Reading a binder against a WYL domain

The most distinctive feature of this site is a phenylalanine on a short helix of the target, with an arginine directly after it and another two positions further on. A binder here must satisfy an aromatic ring and strong positive charge side by side. The target is a WYL domain-containing protein from the cyanobacterium Prochlorothrix hollandica, and the binder is a helical miniprotein of 78 residues. All structures below are computed models, and the binding outcomes are likewise computational estimates drawn from the predicted interfaces; nothing has been measured.

Target sequence: MDTLEVELLLQGSLAFRYRSKGNQDLSVVWDEHQPIKRVIRRTHSLFWLFREVRAYGLDCYIGGPSLVRDRFVAETRSLLAQYESTEVEI

Starting design: SDEKIERMKEFLRAMIREAERLLEGKERGEDEEELRRELQASANAIDNKINENLSDEEADYVDPLILQFVAIVIRFFQ

Co-folded model of the target and the binder:
């Protein structure tokens, strides 16, 4: 896969502190009606994108494509399930 | 430096006061579209000032003020 365009929605103080990633960020603009910065990111690696998104915590939301967001959700749920299913019996 | 951080805090406090005035204007029924454009201009100014003057470490010191501004913007659009 050569590249994929992903929409990231940034809120909180991240919206004011986010620095453009140069050529990868095809667009970095304020939303017209919300304190949200919208980033269109060209990425060739969902692994590295998801690592970045996780680092931003709740201040970053994957707006689309829905396939990318759904993958992120599924991976996050798998991680959560791993920890919830490993309880130790006494 | 301490002087740079303090000047940035003063700038942010001024922007917060302006945002509060814009929100009060909306509540009084003033031209909402003009107020929105002024609020967006304030957001752009904060964005530019932070990016031009502060490292990420320095920006940590002003996060509470950034979040105060964000809270006013959220109320403006409710």
């Amino acid at each position: 896969m050569d590249t994929l365009e992903v929409e990231l929605l940034l809120q909180g103080s991240l919206a004011f502190r986010y620095r453009s990633k140069g050529n990868q960020d095809l667009s970095v603009v304020w939303d017209e009606h919300q304190p949200i910065k919208r980033v269109i990111r060209r990425t060739h690696s969902l692994f590295w994108l998801f690592r970045e998104v996780r680092a931003y915590g709740l201040d970053c939301y994957i707006g689309g494509p829905s396939l990318v967001r759904d993958r992120f959700v599924a991976e996050t749920r798998s991680l959560l399930a791993q920890y919830e299913s490993t309880e130790v019996e006494i | 430096s301490d002087e740079k951080i303090e000047r940035m805090k003063e700038f942010l406090r001024a922007m917060i006061r302006e945002a509060e005035r814009l929100l009060e204007g909306k509540e009084r029924g003033e031209d909402e579209e003009e107020l929105r454009r002024e609020l967006q201009a304030s957001a752009n100014a904060i964005d530019n000032k932070i990016n031009e003057n502060l490292s990420d470490e320095e920006a940590d010191y002003v996060d509470p003020l950034i979040l105060q501004f964000v809270a006013i913007v959220i109320r403006f659009f409710q």

The phenylalanine is the target's F16, and the arginines are R17 and R19. Around them lie S13, the strand residues W30 and K37, and a loop from D31 to P35. In the starting model, the binder's helix 3 did much of the work. I66, F69 and V70 covered F16, D60 and D63 formed salt bridges with R17, and F77 reached H33. From helix 2, A43 and I46 touched F16, N44 hydrogen-bonded to W30, and D47 paired with K37. Substitutions were tried in small groups, each on the best design so far, so credit or blame usually belongs to the group.

The first mutant carried L67F/F77V, both in helix 3. Predicted affinity was far lower, and the best design so far stayed as it was. L67 had rested against the target's G12 and S13, and F77 against H33. The mutant could not be placed reliably on the target, so its contacts cannot explain the drop. One possibility is that the bulkier phenylalanine was too large for its place beside G12 and S13.

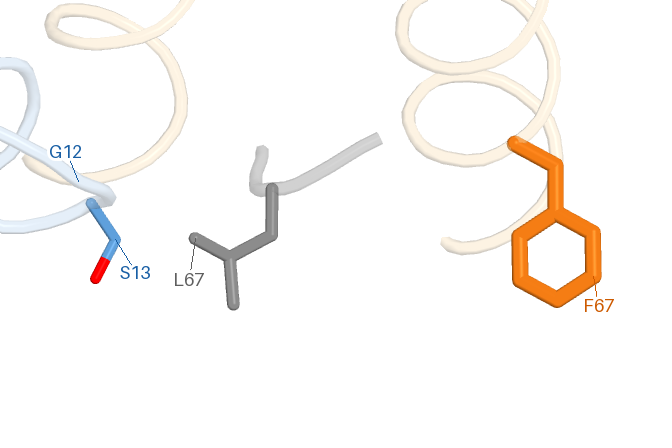
L67F laid onto the earlier design's pose, with the old side chain in gray, the new one in orange and the target's G12 and S13 in blue. Throughout, dashed lines are the polar contacts of just the one model drawn; the text counts only contacts that most of the models share.

The second mutant combined Q40H in helix 2 with A59Q in helix 3. It was expected to hurt binding badly, and neither substitution was kept. Q40 had made only marginal contact with the target's W30, D31 and E32, while A59 sat against R17. Again the model gave no dependable placement, so the cause stays open; the larger glutamine may have crowded the surface at R17.

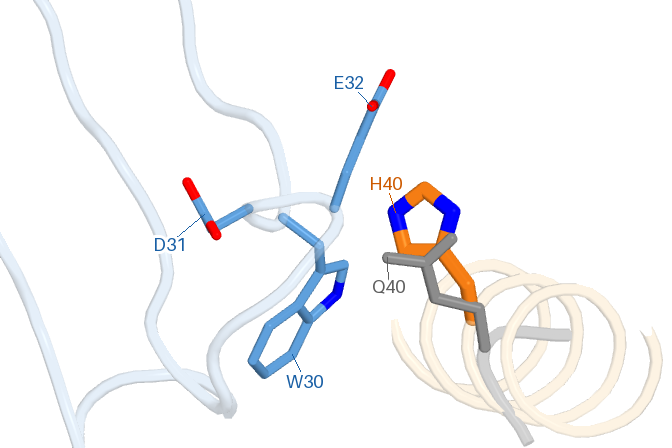
Q40H, shown with the target's W30, D31 and E32.

Next came R36L/D63N, which removed one charge from helix 2 and another from helix 3. This too was expected to hurt severely, and the starting design remained the best. R36 had hydrogen-bonded to the backbone of the target's E32. D63 had hydrogen-bonded to S13 and formed a salt bridge with R17. The mutant's pose was not trustworthy, but neutral asparagine cannot form a salt bridge with an arginine, which probably contributed.

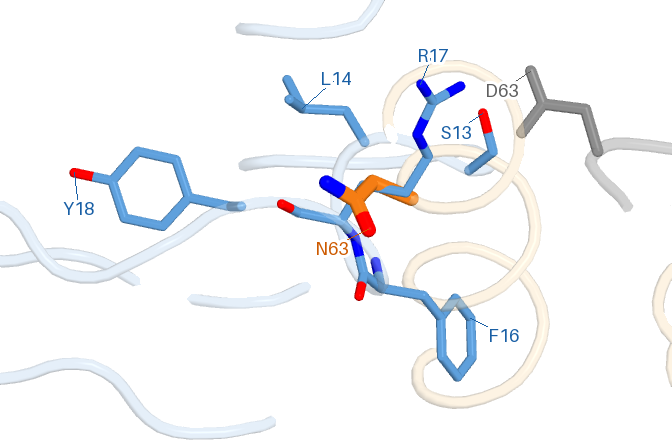
D63N laid onto the earlier design's pose, with the target's S13, L14, F16, R17 and Y18.

The fourth mutant was D47A/D63E. Predicted affinity was far higher, so both substitutions were carried forward. In helix 2, D47 had touched W30 and paired with the target's K37; A47 gave that up and lay against F16 instead. E63 kept the hydrogen bond to S13 and the salt bridge with R17. Elsewhere, the side chain of N51 gained a hydrogen bond to the backbone of Y18, and L67 lost G12. A likely reason is that a small apolar side chain suits the ring of F16 better than a charged one does.

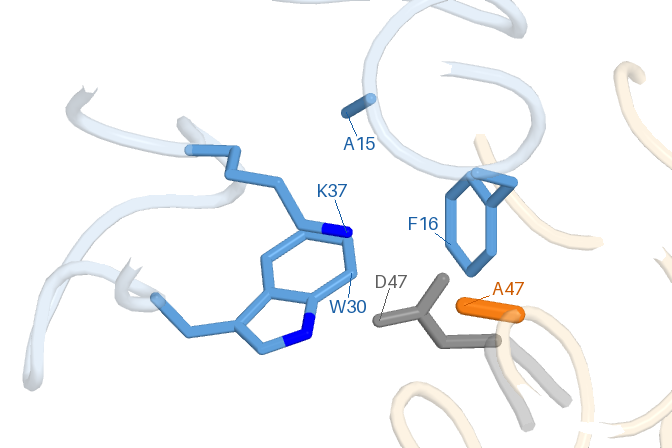
D47A, with the target's A15, F16, W30 and K37.

On that background, A43N was combined with E63D, which restored the original aspartate. The pair was expected to help, and both substitutions were carried forward. N43, in helix 2, touched F16 and W30 just as A43 had, and D63 kept both of its polar contacts. L67 regained S13. These contacts are nearly the same as before, so they do not really account for the gain.

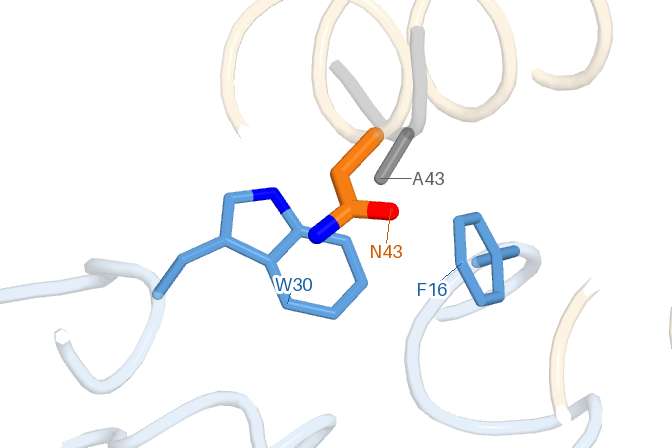
A43N, with the target's F16 and W30.

The next mutant was L54D/F77T. Predicted affinity was far lower, and the best design so far was retained. L54, in the loop between helices 2 and 3, had used its backbone to hydrogen-bond to R19; D54 offered R19 a salt bridge instead. At the far end of helix 3, F77 had covered E32, H33 and Q34, while T77 only grazed H33 and Q34. Contacts from N44 to W30, A47 to F16 and N51 to Y18 also disappeared. The small threonine probably could not replace the surface of the phenylalanine, though L54D may share the blame.

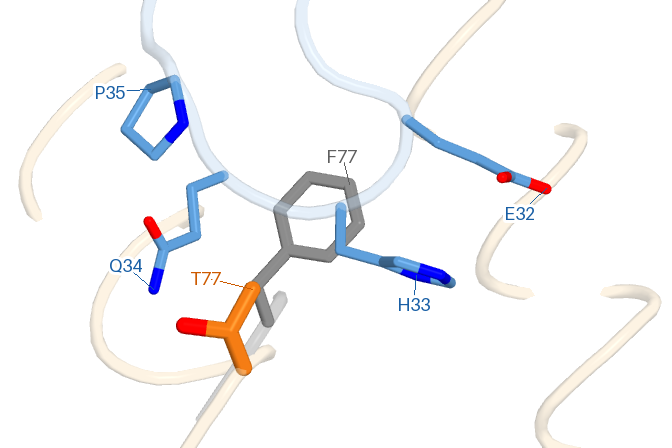
F77T, with the target's E32, H33, Q34 and P35.

D63L/V73I followed, both in helix 3. Predicted affinity was about the same, and the substitutions were not adopted. L63 lost the hydrogen bond to S13 and the salt bridge with R17, keeping only slight contact with either residue. I73 still met P35 and now reached F16 as well. The larger apolar side chain at 73 may have offset the lost polar contacts, but the two effects were not separated.

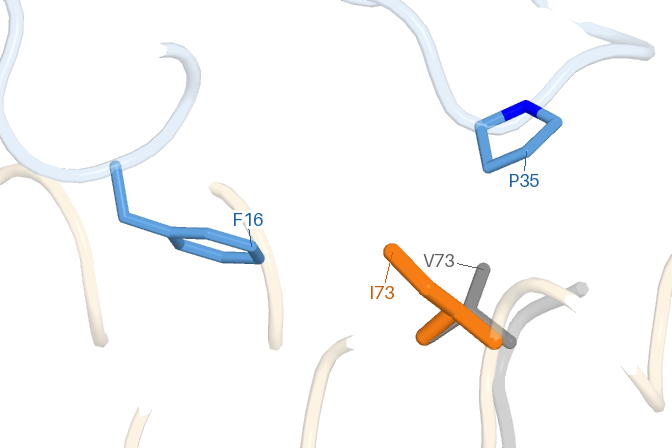
V73I, with the target's F16 and P35.

A59S/F77K changed helix 3 at two places. It was expected to hurt, and the best design so far did not change. S59 still rested on R17. K77 touched H33 and hydrogen-bonded to its backbone, but contact with E32 and Q34 was gone, as was N51's hydrogen bond to Y18. One new hydrogen bond probably did not repay the loss of an aromatic surface.

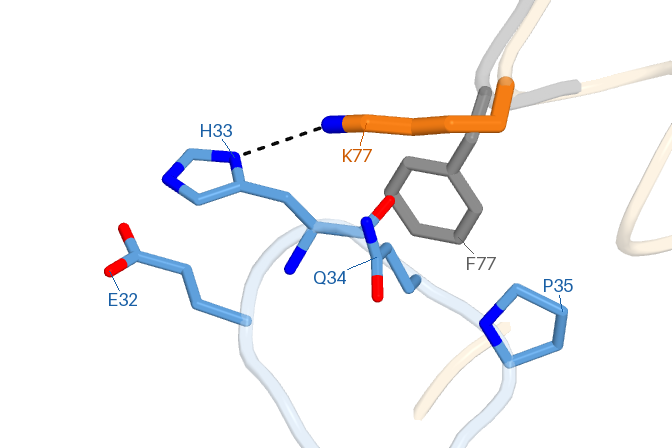
F77K, with the target's E32, H33, Q34 and P35.

The next mutant, N51D/L54V, altered the end of helix 2 and the loop after it. Predicted affinity fell sharply, and neither substitution was kept. N51 had hydrogen-bonded to the backbone of Y18 through its side chain and to R19 through its own backbone. D51 formed a salt bridge with R19 but lost both of those bonds, and V54 had no lasting contact with the target. The binder's D56 and D60 also let go of R17, and A47 left F16, although I50 moved onto it. The new salt bridge apparently could not make up for so many losses.

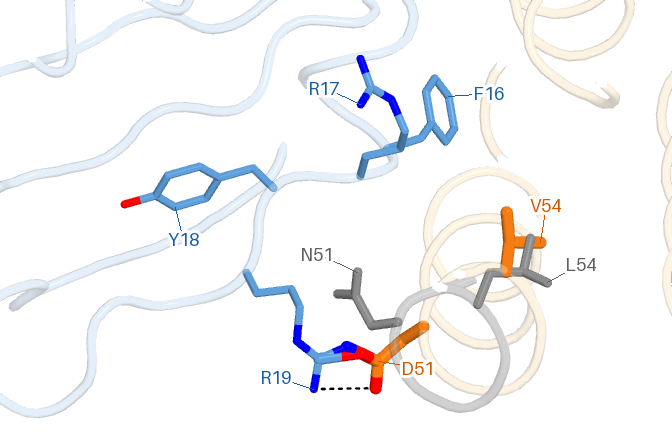
N51D and L54V, with the target's F16, R17, Y18 and R19.

D60E/D63H was tried next in helix 3. It was expected to hurt, and the best design so far stood. E60 kept its salt bridge with the target's R17. H63 still hydrogen-bonded to S13 but no longer paired with R17. Histidine is not an acid, so the lost charge pairing is a plausible cause, though D60E could also have contributed.

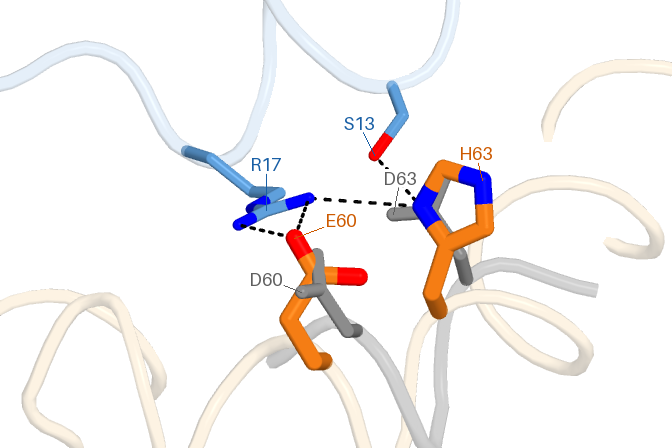
D63H and D60E, with the target's S13 and R17.

I50M/D63S put a longer side chain in helix 2 and a shorter one in helix 3. Predicted affinity was far lower, and both were dropped. M50 settled against F16, where I50 had made only fleeting contact. S63 hardly met S13 and lost R17, and further contacts to R17 and Y18 vanished from D56, A59 and N51. Serine carries no charge to offer R17, which probably mattered here.

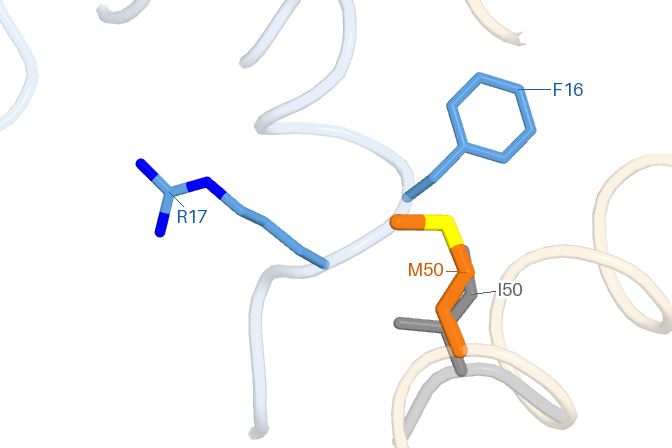
I50M, with the target's F16 and R17.

A triple mutant then combined R36L, D63Y and I66P. It was expected to hurt severely, and nothing was carried forward. R36 had been in slight contact with E32 and H33, D63 had its two polar contacts, and I66 lay across S13, F16 and R17. No reliable placement came out, so new contacts cannot be read. Proline tends to disrupt a helix, and I66 sits within helix 3, so I66P is a reasonable suspect.

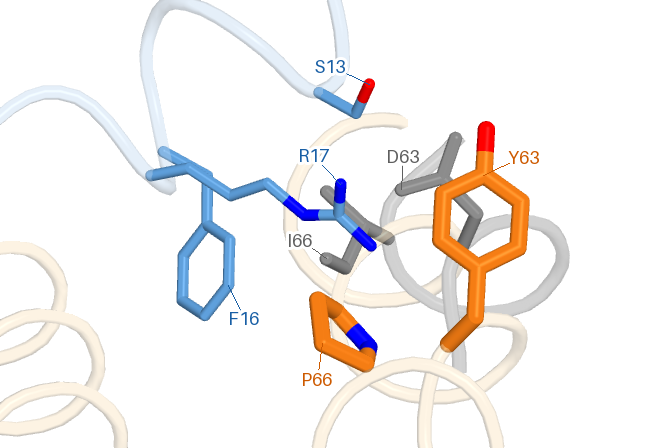
D63Y and I66P, with the target's S13, F16 and R17.

L54S/F69I came next. Predicted affinity was lower, and the best design so far was kept. S54 only brushed R19, without the backbone hydrogen bond that L54 had made. I69 still touched F16, but D63 and L67 both lost S13. Trading an aromatic side chain for an aliphatic one beside F16 may have cost something, though L54S clouds the reading.

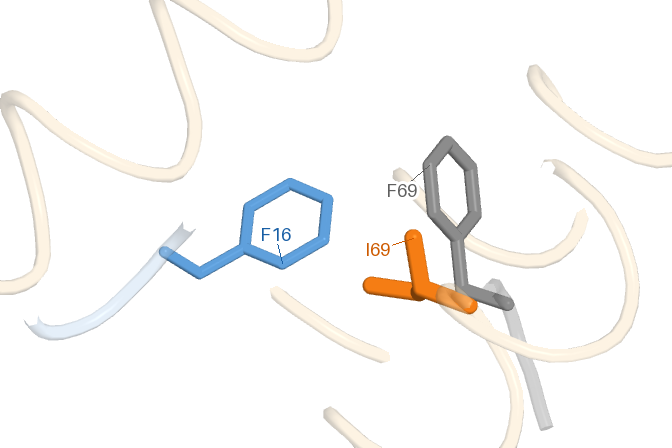
F69I, with the target's F16.

The mutant D63E/F69Y kept an acid at 63 and an aromatic ring at 69. Predicted affinity was essentially unchanged, and the substitutions were not adopted. E63 made the same hydrogen bond to S13 and salt bridge with R17, and Y69 still covered F16. R36 also came to rest on H33. Since both changes preserved the character of the side chain, the flat result is unsurprising.

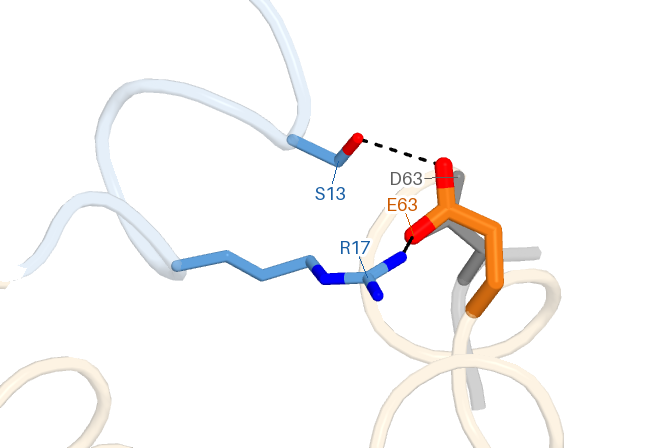
D63E, with the target's S13 and R17.

I66T/F69L followed, two neighbouring substitutions on the face of helix 3 that meets F16. Together they were expected to hurt, and both were discarded. T66 kept S13 and F16 but lost R17; L69 remained on F16; L67 lost S13. Threonine is smaller and more polar than isoleucine, which probably weakened this apolar patch.

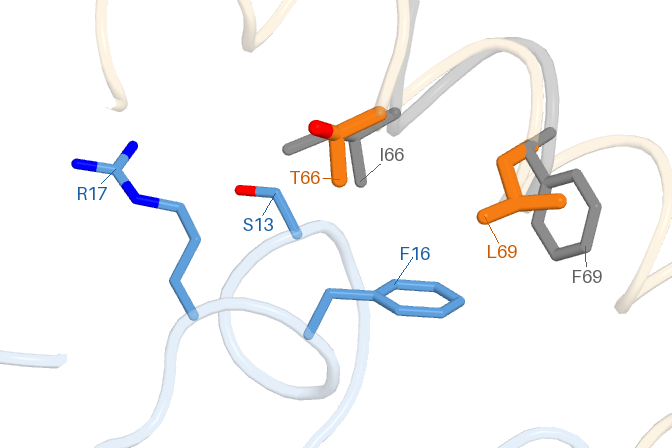
I66T and F69L, with the target's S13, F16 and R17.

Three helix 2 positions changed together in N43A/A47D/N51H, the first two returning to the starting residues. Predicted affinity was far lower, and the best design so far survived. A43 kept F16 but lost W30. D47 recovered its salt bridge with K37 and added a hydrogen bond to W30, yet left F16. H51 still hydrogen-bonded to the backbone of Y18, without the backbone hydrogen bond to R19. The charge at 47 may again have been a poor exchange for apolar contact with F16.

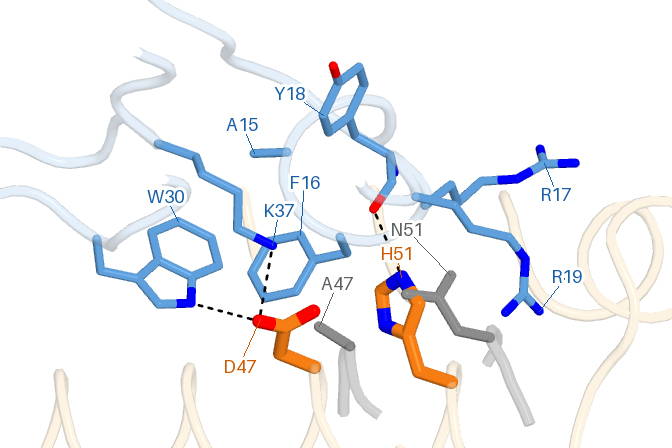
N51H and A47D, with the target's A15, F16, R17, Y18, R19, W30 and K37.

The next mutant was L39I/Q40N/D63E. It was expected to help, and all three substitutions were carried forward. Position 39 had no lasting target contact before or after. N40, in helix 2, gained a hydrogen bond to the backbone of E32, where Q40 had only skimmed W30 and D31. E63 kept its contacts with S13 and R17, and R36 met H33. The new hydrogen bond from N40 is the likeliest contributor, but no mutant isolated it.

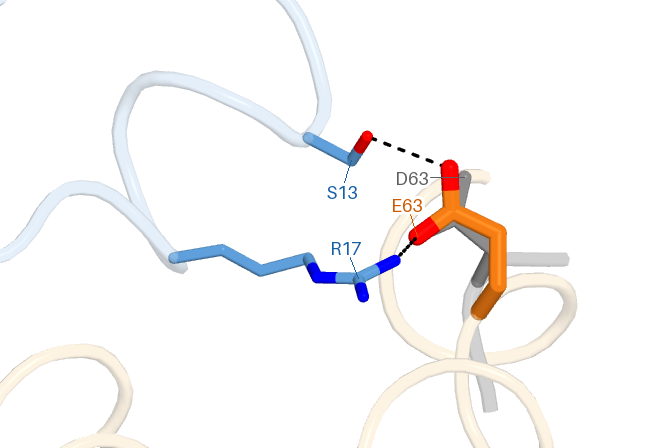
D63E, with the target's S13 and R17.

Finally, N40Q/A47D/E63D reversed three earlier substitutions. Predicted affinity was far lower, so none was kept. Q40 lost the hydrogen bond to E32. D47 regained K37 but left F16, while D63 held S13 and R17. N44's hydrogen bond to W30 and N51's to Y18 were lost too. Giving up apolar contact with F16 for a charge at 47 probably hurt once more.

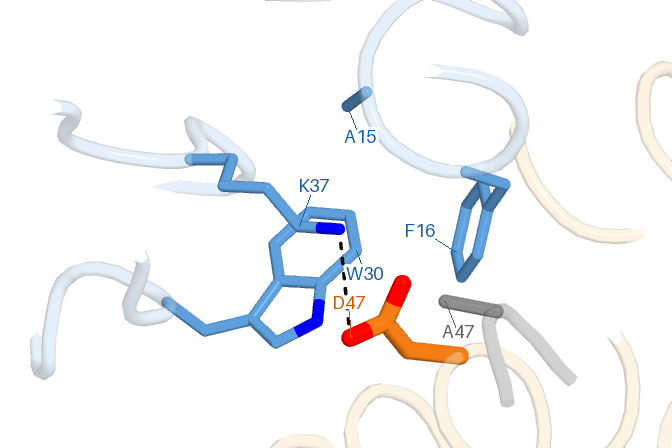
A47D, with the target's A15, F16, W30 and K37.

The overall best was therefore the L39I/Q40N/D63E mutant, which also carries A43N and D47A from earlier rounds. Its predicted affinity is far higher than that of the starting design.

Final design: SDEKIERMKEFLRAMIREAERLLEGKERGEDEEELRREINASNNAIANKINENLSDEEADYVEPLILQFVAIVIRFFQ

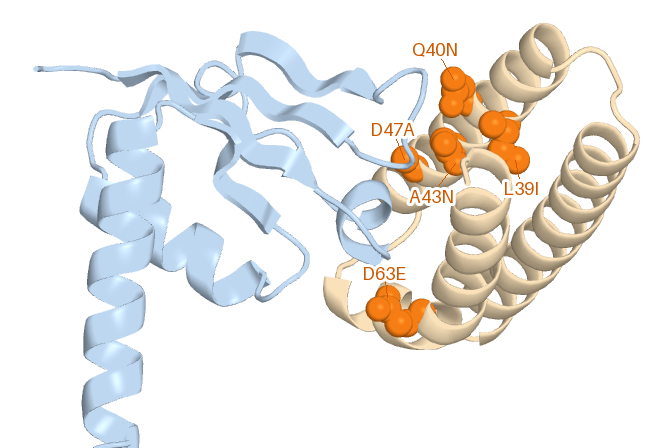
The whole final complex, with the target in pale blue, the binder in pale orange and the side chains that differ from the start as orange spheres.

What, then, does this target want from a binder? Above all, the predictions favor apolar cover for F16. I66 and an aromatic residue at 69 serve it from helix 3: tyrosine was tolerated at 69, while isoleucine and leucine came with losses. From helix 2, A47 is favored over aspartate, which did worse in all three comparisons despite its salt bridge with K37, though other substitutions always came along.

Beside that patch, R17 calls for acids. D60 and an acid at 63 supply them, and aspartate and glutamate at 63 look nearly interchangeable. Asparagine, serine, histidine and tyrosine there all appeared in weaker mutants, but leucine was tolerated alongside V73I, so the acid is a preference and not a strict need.

Around the edges, the predictions favor asparagine at 40, 43 and 51, leucine at 54, a small alanine at 59 and phenylalanine at 77, near H33. Every replacement tried at 54, 59 and 77 came with a loss, always in company. The things to avoid are a charge facing F16, a proline within helix 3, and the assumption that one new salt bridge or hydrogen bond will repay lost apolar surface.